User: The target is a DUF5405 family protein from Serratia: MSYFARTAQGVACYRVDGRYLVTVKEKTYTLHEIRQAEMENVVVIALYSDPLELVSDLINHSLRRKKVNDIAGLIEETQRLANLCRSFIDGGKRAD

The starting antibody Fv, numbered sequentially along each chain: VH: DVQLQESGPSLVKPSQTLSLTCSVTGDSISSGLWSWIRKFPGNRLEYMGFVLYDGATLYNPSLKSRISITRDTSKNQYYLDLNSVTTEDTATYYCANEAKGYWGQGTLVTVSA VL: DIVLTQSPATLSVTPGNSVSLSCRASQSVLDDLHWYQQKSHESPRLLIKYADELASGIPSRFSGSGSGTDFTLSINSVETEDFGMYFCQQVRSQPPTFGGGTKLEIK

Computed backbone of the complex, before any changes:
Amino acid sequence: MSYFARTAQGVACYRVDGRYLVTVKEKTYTLHEIRQAEMENVVVIALYSDPLELVSDLINHSLRRKKVNDIAGLIEETQRLANLCRSFIDGGKRAD
Amino acid sequence: DVQLQESGPSLVKPSQTLSLTCSVTGDSISSGLWSWIRKFPGNRLEYMGFVLYDGATLYNPSLKSRISITRDTSKNQYYLDLNSVTTEDTATYYCANEAKGYWGQGTLVTVSA
Amino acid sequence: DIVLTQSPATLSVTPGNSVSLSCRASQSVLDDLHWYQQKSHESPRLLIKYADELASGIPSRFSGSGSGTDFTLSINSVETEDFGMYFCQQVRSQPPTFGGGTKLEIK
């Protein structure tokens, strides 16, 4: 389960599925991948104004990395990833 | 050759703020994810949180209202502030970019009256 | 938080023999599990990333296996430099958590 936290600069940060970071500043969502690499350990994948586009891209990116074997597995994994993203979809509307 | 070095006081009184500095050489903190991790007596490790290349932070919820991680990119340093410490915060504190395998040598901070 | 239970707490071995260290997670972490070595008076050193990928510069006598909840670090033909603490870490769920460690010591 991902969770959100406040930053000192008003930038919310969410870790999703262990390998992704989503940062939210005003109305801009940034999708990152955490990589084990010598030069870069966090890579920006893309920026979004629509968070559902981020969710779609996160799911597609994750599915390419994790090879599912059949349609049932694809459905299950897609649903799991979408549910994990609910925290920043719902949490981004709450100021704590 | 990347090096991380912790610095700060080794003794802090209960209720005070523990403040540490991580000085990074050989890599820029304007790139990547930079963490604080501590090791308690008895070898228990705890991930405390990180600051990201753009200043975003994520903290262990067990520390939330008490922890702050900040940075100064012009000095290539990032910082830990832990408020309202108790003797249970006695630990060796490490700064790290653990995904790249970079860790500081660690600094023992004792919280004692 | 996801709890990682390492066993045994202490493992005594004669150099040259092989050992296996166990890490069990309280819920699935898929392959998002790392192994670290920490020798006395040193910082932790990454050995295995993502359950079975050998980290750069780590000797091939180290290997990792497992997925989900059960993970194993294997050391084939232990050398005297291998004695110390071994920790598993999950990075699947926030916060990242560590196991309690296994001490590998000379028999």

All structures and binding changes here are computed, not measured.

What do heavy A56->I in CDR-H2 and light R92->F in CDR-L3 do together?

Expert: They are expected to reduce affinity, so the start remains the reference, our best design so far. A56 only grazes the target, while R92 forms a salt bridge with target D17 and a backbone hydrogen bond with G18. The variant has no reliable pose, and neither substitution can be singled out.

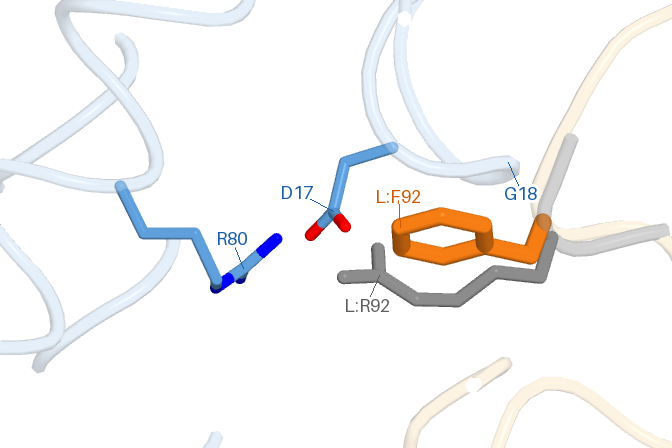
Light R92->F near target D17, G18 and R80, with the old side chain gray, the new one orange and target residues blue. Dashes in these pictures mark polar contacts in a single prediction; a bond that most other predictions lack is treated as absent in the text.

User: What about light L30->D in CDR-L1?

Expert: This is computed to be favorable and becomes the reference. Leucine hardly reaches target K66, whereas aspartate forms a salt bridge with it. Pairing opposite charges probably explains the gain.

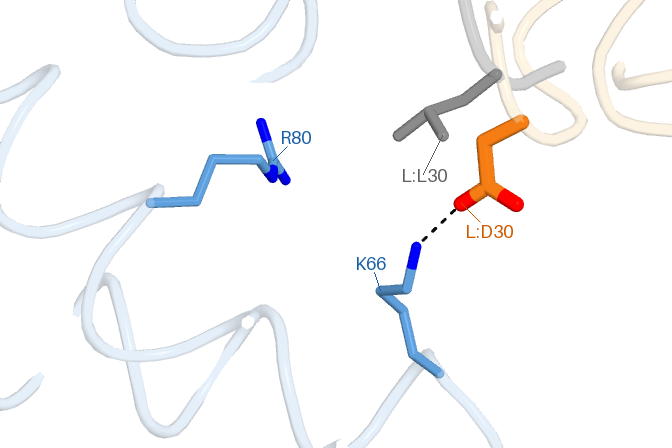
Light L30->D with target K66 and R80.

User: And light R92->Y?

Expert: It is predicted to be harmful, so the reference stands. Tyrosine hydrogen-bonds to target R80 but gives up arginine's salt bridge to D17 and backbone bond to G18. Light D30 gains a bridge to R80, yet also approaches acidic target D17 and E77. In this background, the exchange apparently does not pay.

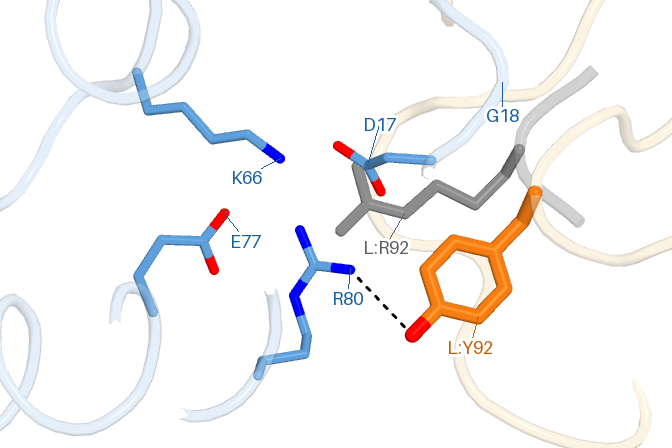
Light R92->Y with target D17, G18, K66, E77 and R80.

User: How does heavy L52->H in CDR-H2 fare?

Expert: The substitution is expected to reduce affinity and is dropped. Leucine rests against target L21 and V42. Histidine keeps L21, reaches T23 and hydrogen-bonds to target H32, but loses V42. A polar ring may suit this hydrophobic patch less well.

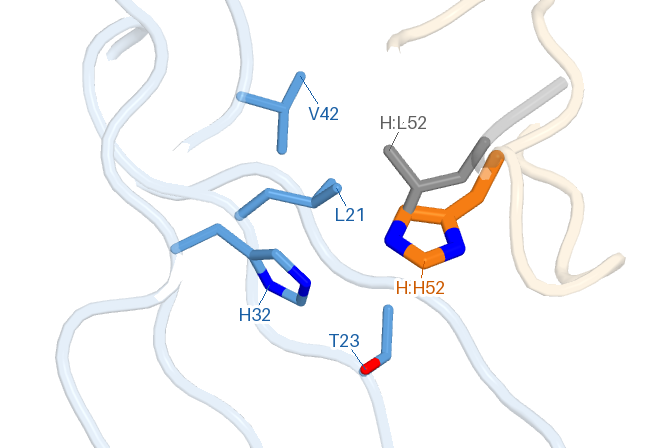
Heavy L52->H with target L21, T23, H32 and V42.

User: What happens with light S56->T in CDR-L2?

Expert: It is predicted to be neutral, leaving the reference unchanged. Serine just brushes target E38 and threonine makes no consistent contact, so little seems at stake here.

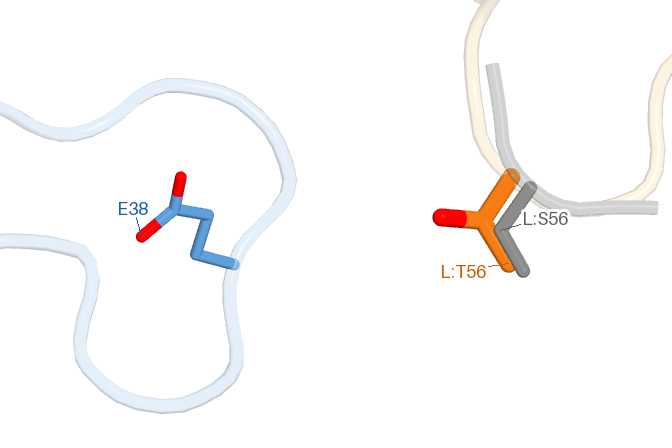
Light S56->T with target E38.

User: And heavy F50->W in CDR-H2?

Expert: This is computed to be strongly unfavorable and is discarded. Phenylalanine sits against target C13 and L21, while the tryptophan variant has no dependable pose. The larger ring may not fit, though no contacts are available to confirm that.

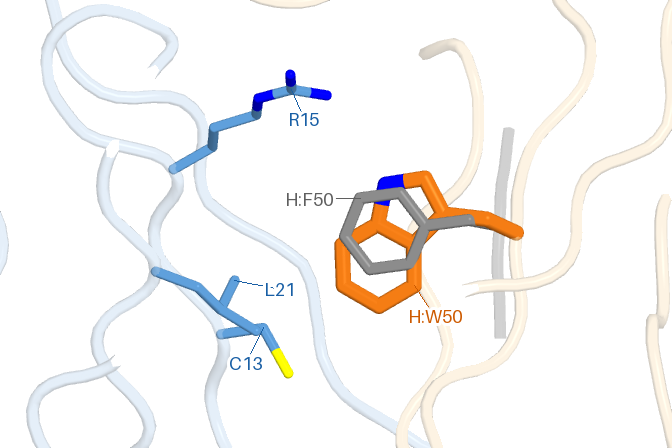
Heavy F50->W with target C13, R15 and L21.

User: What about heavy L33->Y in CDR-H1, heavy F50->N and light Y50->F in CDR-L2?

Expert: Together they are expected to reduce affinity sharply, so none is kept. In the reference, heavy L33 touches target N41 and V42, heavy F50 covers C13 and L21, and light Y50 lies against R19 and Q36. Disturbing these contacts together may be too much, but the variant's pose is uncertain and individual effects are unknown.

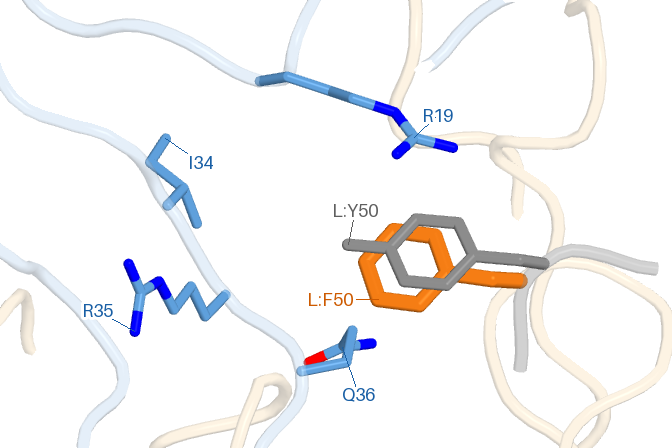
Light Y50->F, overlaid on the earlier design's pose, with target R19, I34, R35 and Q36.

User: And light Y50->S alone?

Expert: The prediction is harmful, and tyrosine stays. Its ring packs against target R19 and Q36, whereas serine scarcely reaches Q36. The salt bridge from light D31 to target R19 also disappears, as does heavy K100's packing on target N41. The ring plausibly helps hold R19 in place.

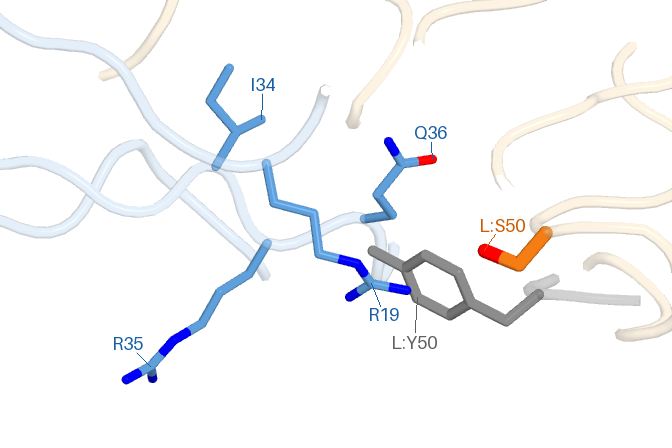
Light Y50->S with target R19, I34, R35 and Q36.

User: What does heavy D54->N in CDR-H2 do?

Expert: It is expected to enhance affinity, giving a new reference. Both residues only skim target V11 and T23, though heavy A56 now packs against target C13. Removing a charge beside an uncharged surface may help, but the contacts offer little explanation.

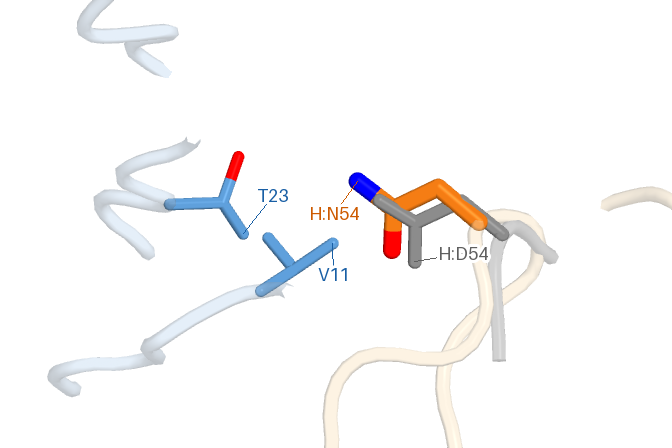
Heavy D54->N with target V11 and T23.

User: How about heavy A99->T in CDR-H3 with light K49->Y in the framework?

Expert: The pair is predicted to be helpful, and both enter the reference. Alanine simply packs against target N41. Threonine also hydrogen-bonds to it, contacts Q36 and makes a backbone bond with A37. Light Y49 trades lysine's hydrogen bond to the target Q36 backbone for packing across Q36 and A37. Heavy A56 loses target C13. A closer fit to the Q36 loop may explain the gain, though credit cannot be divided.

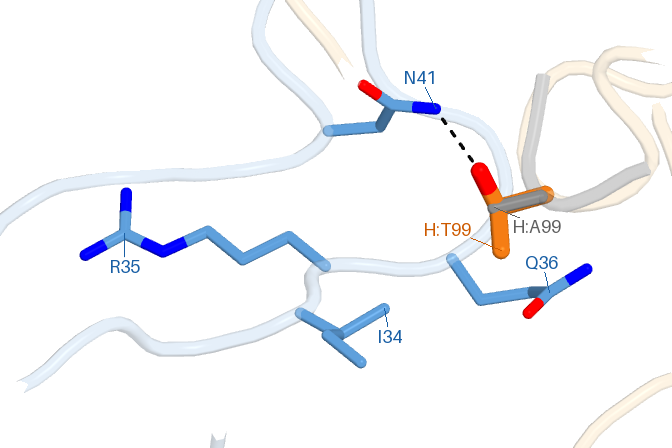
Heavy A99->T with target I34, R35, Q36 and N41.

User: What about heavy G32->P in CDR-H1, heavy Y53->F in CDR-H2 and light R92->I?

Expert: This design is computed to be unfavorable and is set aside. Proline packs against target V42, which glycine only grazes. Phenylalanine still touches target H32 but loses tyrosine's hydrogen bond to it and the V42 contact. Isoleucine touches target D17 without arginine's salt bridge or backbone bond to G18. These losses may outweigh new contacts from light D30 to target R80 and light D32 to target G18.

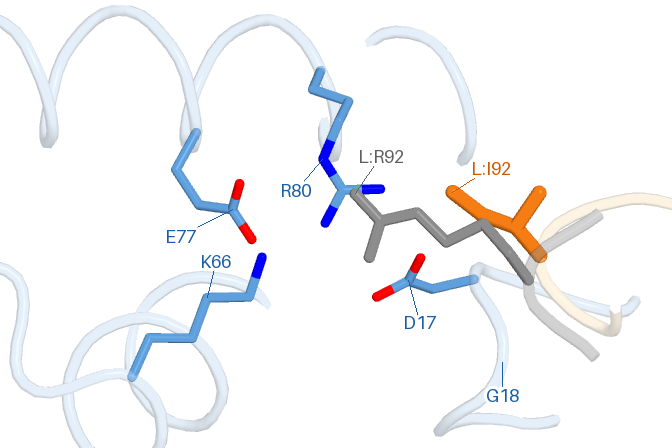
Light R92->I with target D17, G18, K66, E77 and R80.

User: And light Q94->Y in CDR-L3?

Expert: It is predicted to be harmless but no improvement, so glutamine stays. Both residues lie against target R15, and tyrosine also reaches Y3, apparently without benefit.

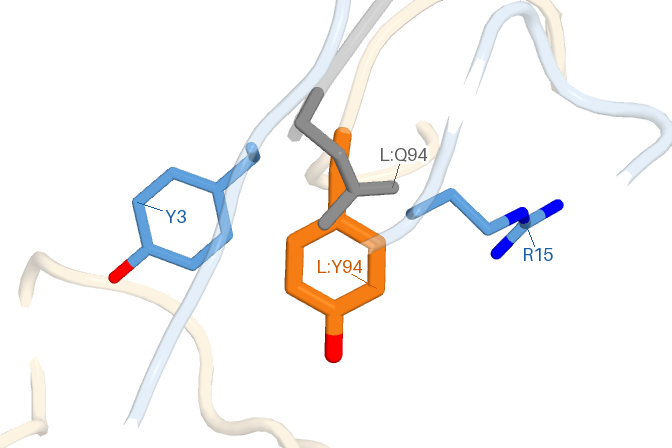
Light Q94->Y with target Y3 and R15.

User: What happens with heavy G32->P and light D30->Y?

Expert: They are expected to reduce affinity greatly, and the reference holds. Proline again meets target V42, while heavy L52 loses it. Tyrosine leans on target R80 but forfeits aspartate's salt bridge to K66. That loss fits the earlier benefit of light D30, although proline may also contribute.

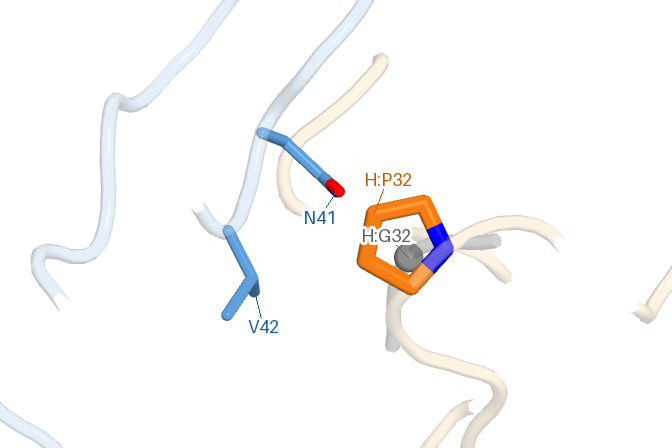
Heavy G32->P with target N41 and V42.

User: How about heavy Y53->R with light D32->S in CDR-L1?

Expert: The combination is computed to be unfavorable and is not retained. Arginine hydrogen-bonds to the target V42 backbone, abandoning tyrosine's packing and hydrogen bond with H32. Serine bonds to the target D17 backbone in place of aspartate's salt bridge with R19. Light H34 also loses its bond to target Q36. The replacements seem to compensate poorly, but either substitution could be responsible.

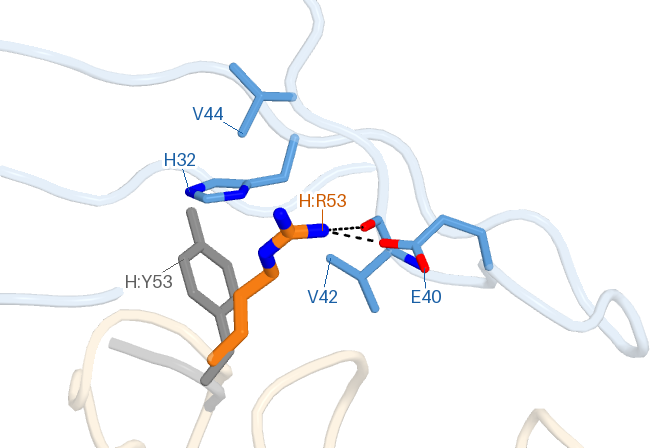
Heavy Y53->R with target H32, E40, V42 and V44.

User: And heavy K100->S in CDR-H3, light Y49->F and light R92->Y?

Expert: These are predicted to be helpful together, and all join the reference. Serine hydrogen-bonds to target N41 and the E38 backbone, replacing lysine's N41 packing and bond to the M39 backbone. Phenylalanine preserves packing on target Q36 and A37. Light Y92 loses the salt bridge to target D17 but packs against D17 and L84, and removes a positive charge near K66 and R80. Light D30 gains a bridge to target R80, and light D32 bonds to the target G18 backbone. Since R92->Y alone is unfavorable in an earlier background, its partners or surroundings probably matter.

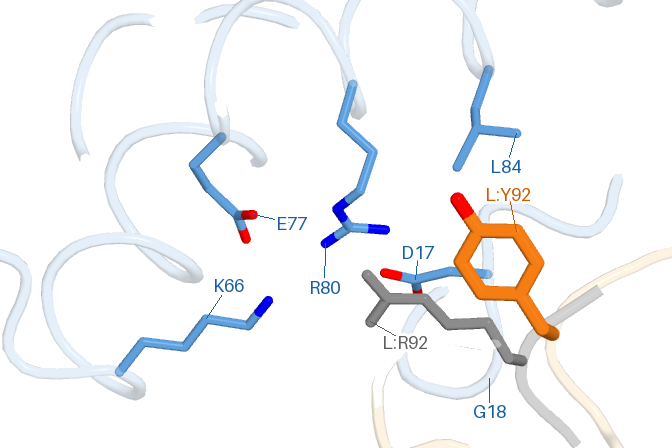
Light R92->Y with target D17, G18, K66, E77, R80 and L84.

User: Which design is best overall?

Expert: This latest reference, expected to bind far more strongly than the start. It carries heavy D54->N, A99->T and K100->S, and light L30->D, K49->F and R92->Y.

Its sequence is: VH: DVQLQESGPSLVKPSQTLSLTCSVTGDSISSGLWSWIRKFPGNRLEYMGFVLYNGATLYNPSLKSRISITRDTSKNQYYLDLNSVTTEDTATYYCANETSGYWGQGTLVTVSA VL: DIVLTQSPATLSVTPGNSVSLSCRASQSVDDDLHWYQQKSHESPRLLIFYADELASGIPSRFSGSGSGTDFTLSINSVETEDFGMYFCQQVYSQPPTFGGGTKLEIK

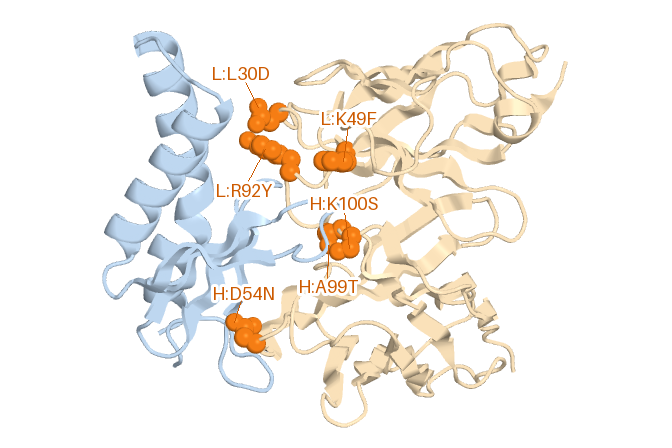
The final complex, with the target pale blue, the binder pale orange and side chains differing from the start as orange spheres.

User: What does this target want from a binder?

Expert: The predictions favor acidic residues at light 30 to 32, facing target K66, R80 and R19. They favor hydrophobic heavy L33, F50 and L52 over target C13, L21 and V42, with heavy Y53 hydrogen-bonding to target H32 and neutral asparagine at heavy 54. Around target Q36 to N41, they favor small hydroxyl-bearing residues at heavy 99 and 100 and aromatic rings at light 49 and 50, although the substitutions at heavy 99, heavy 100 and light 49 appear only in combinations.

They argue against tryptophan at heavy 50, histidine at heavy 52, serine at light 50 and, less certainly, proline at heavy 32 or removing the light chain's acidic contacts. Light 92 depends on context, with tyrosine favored only alongside other substitutions.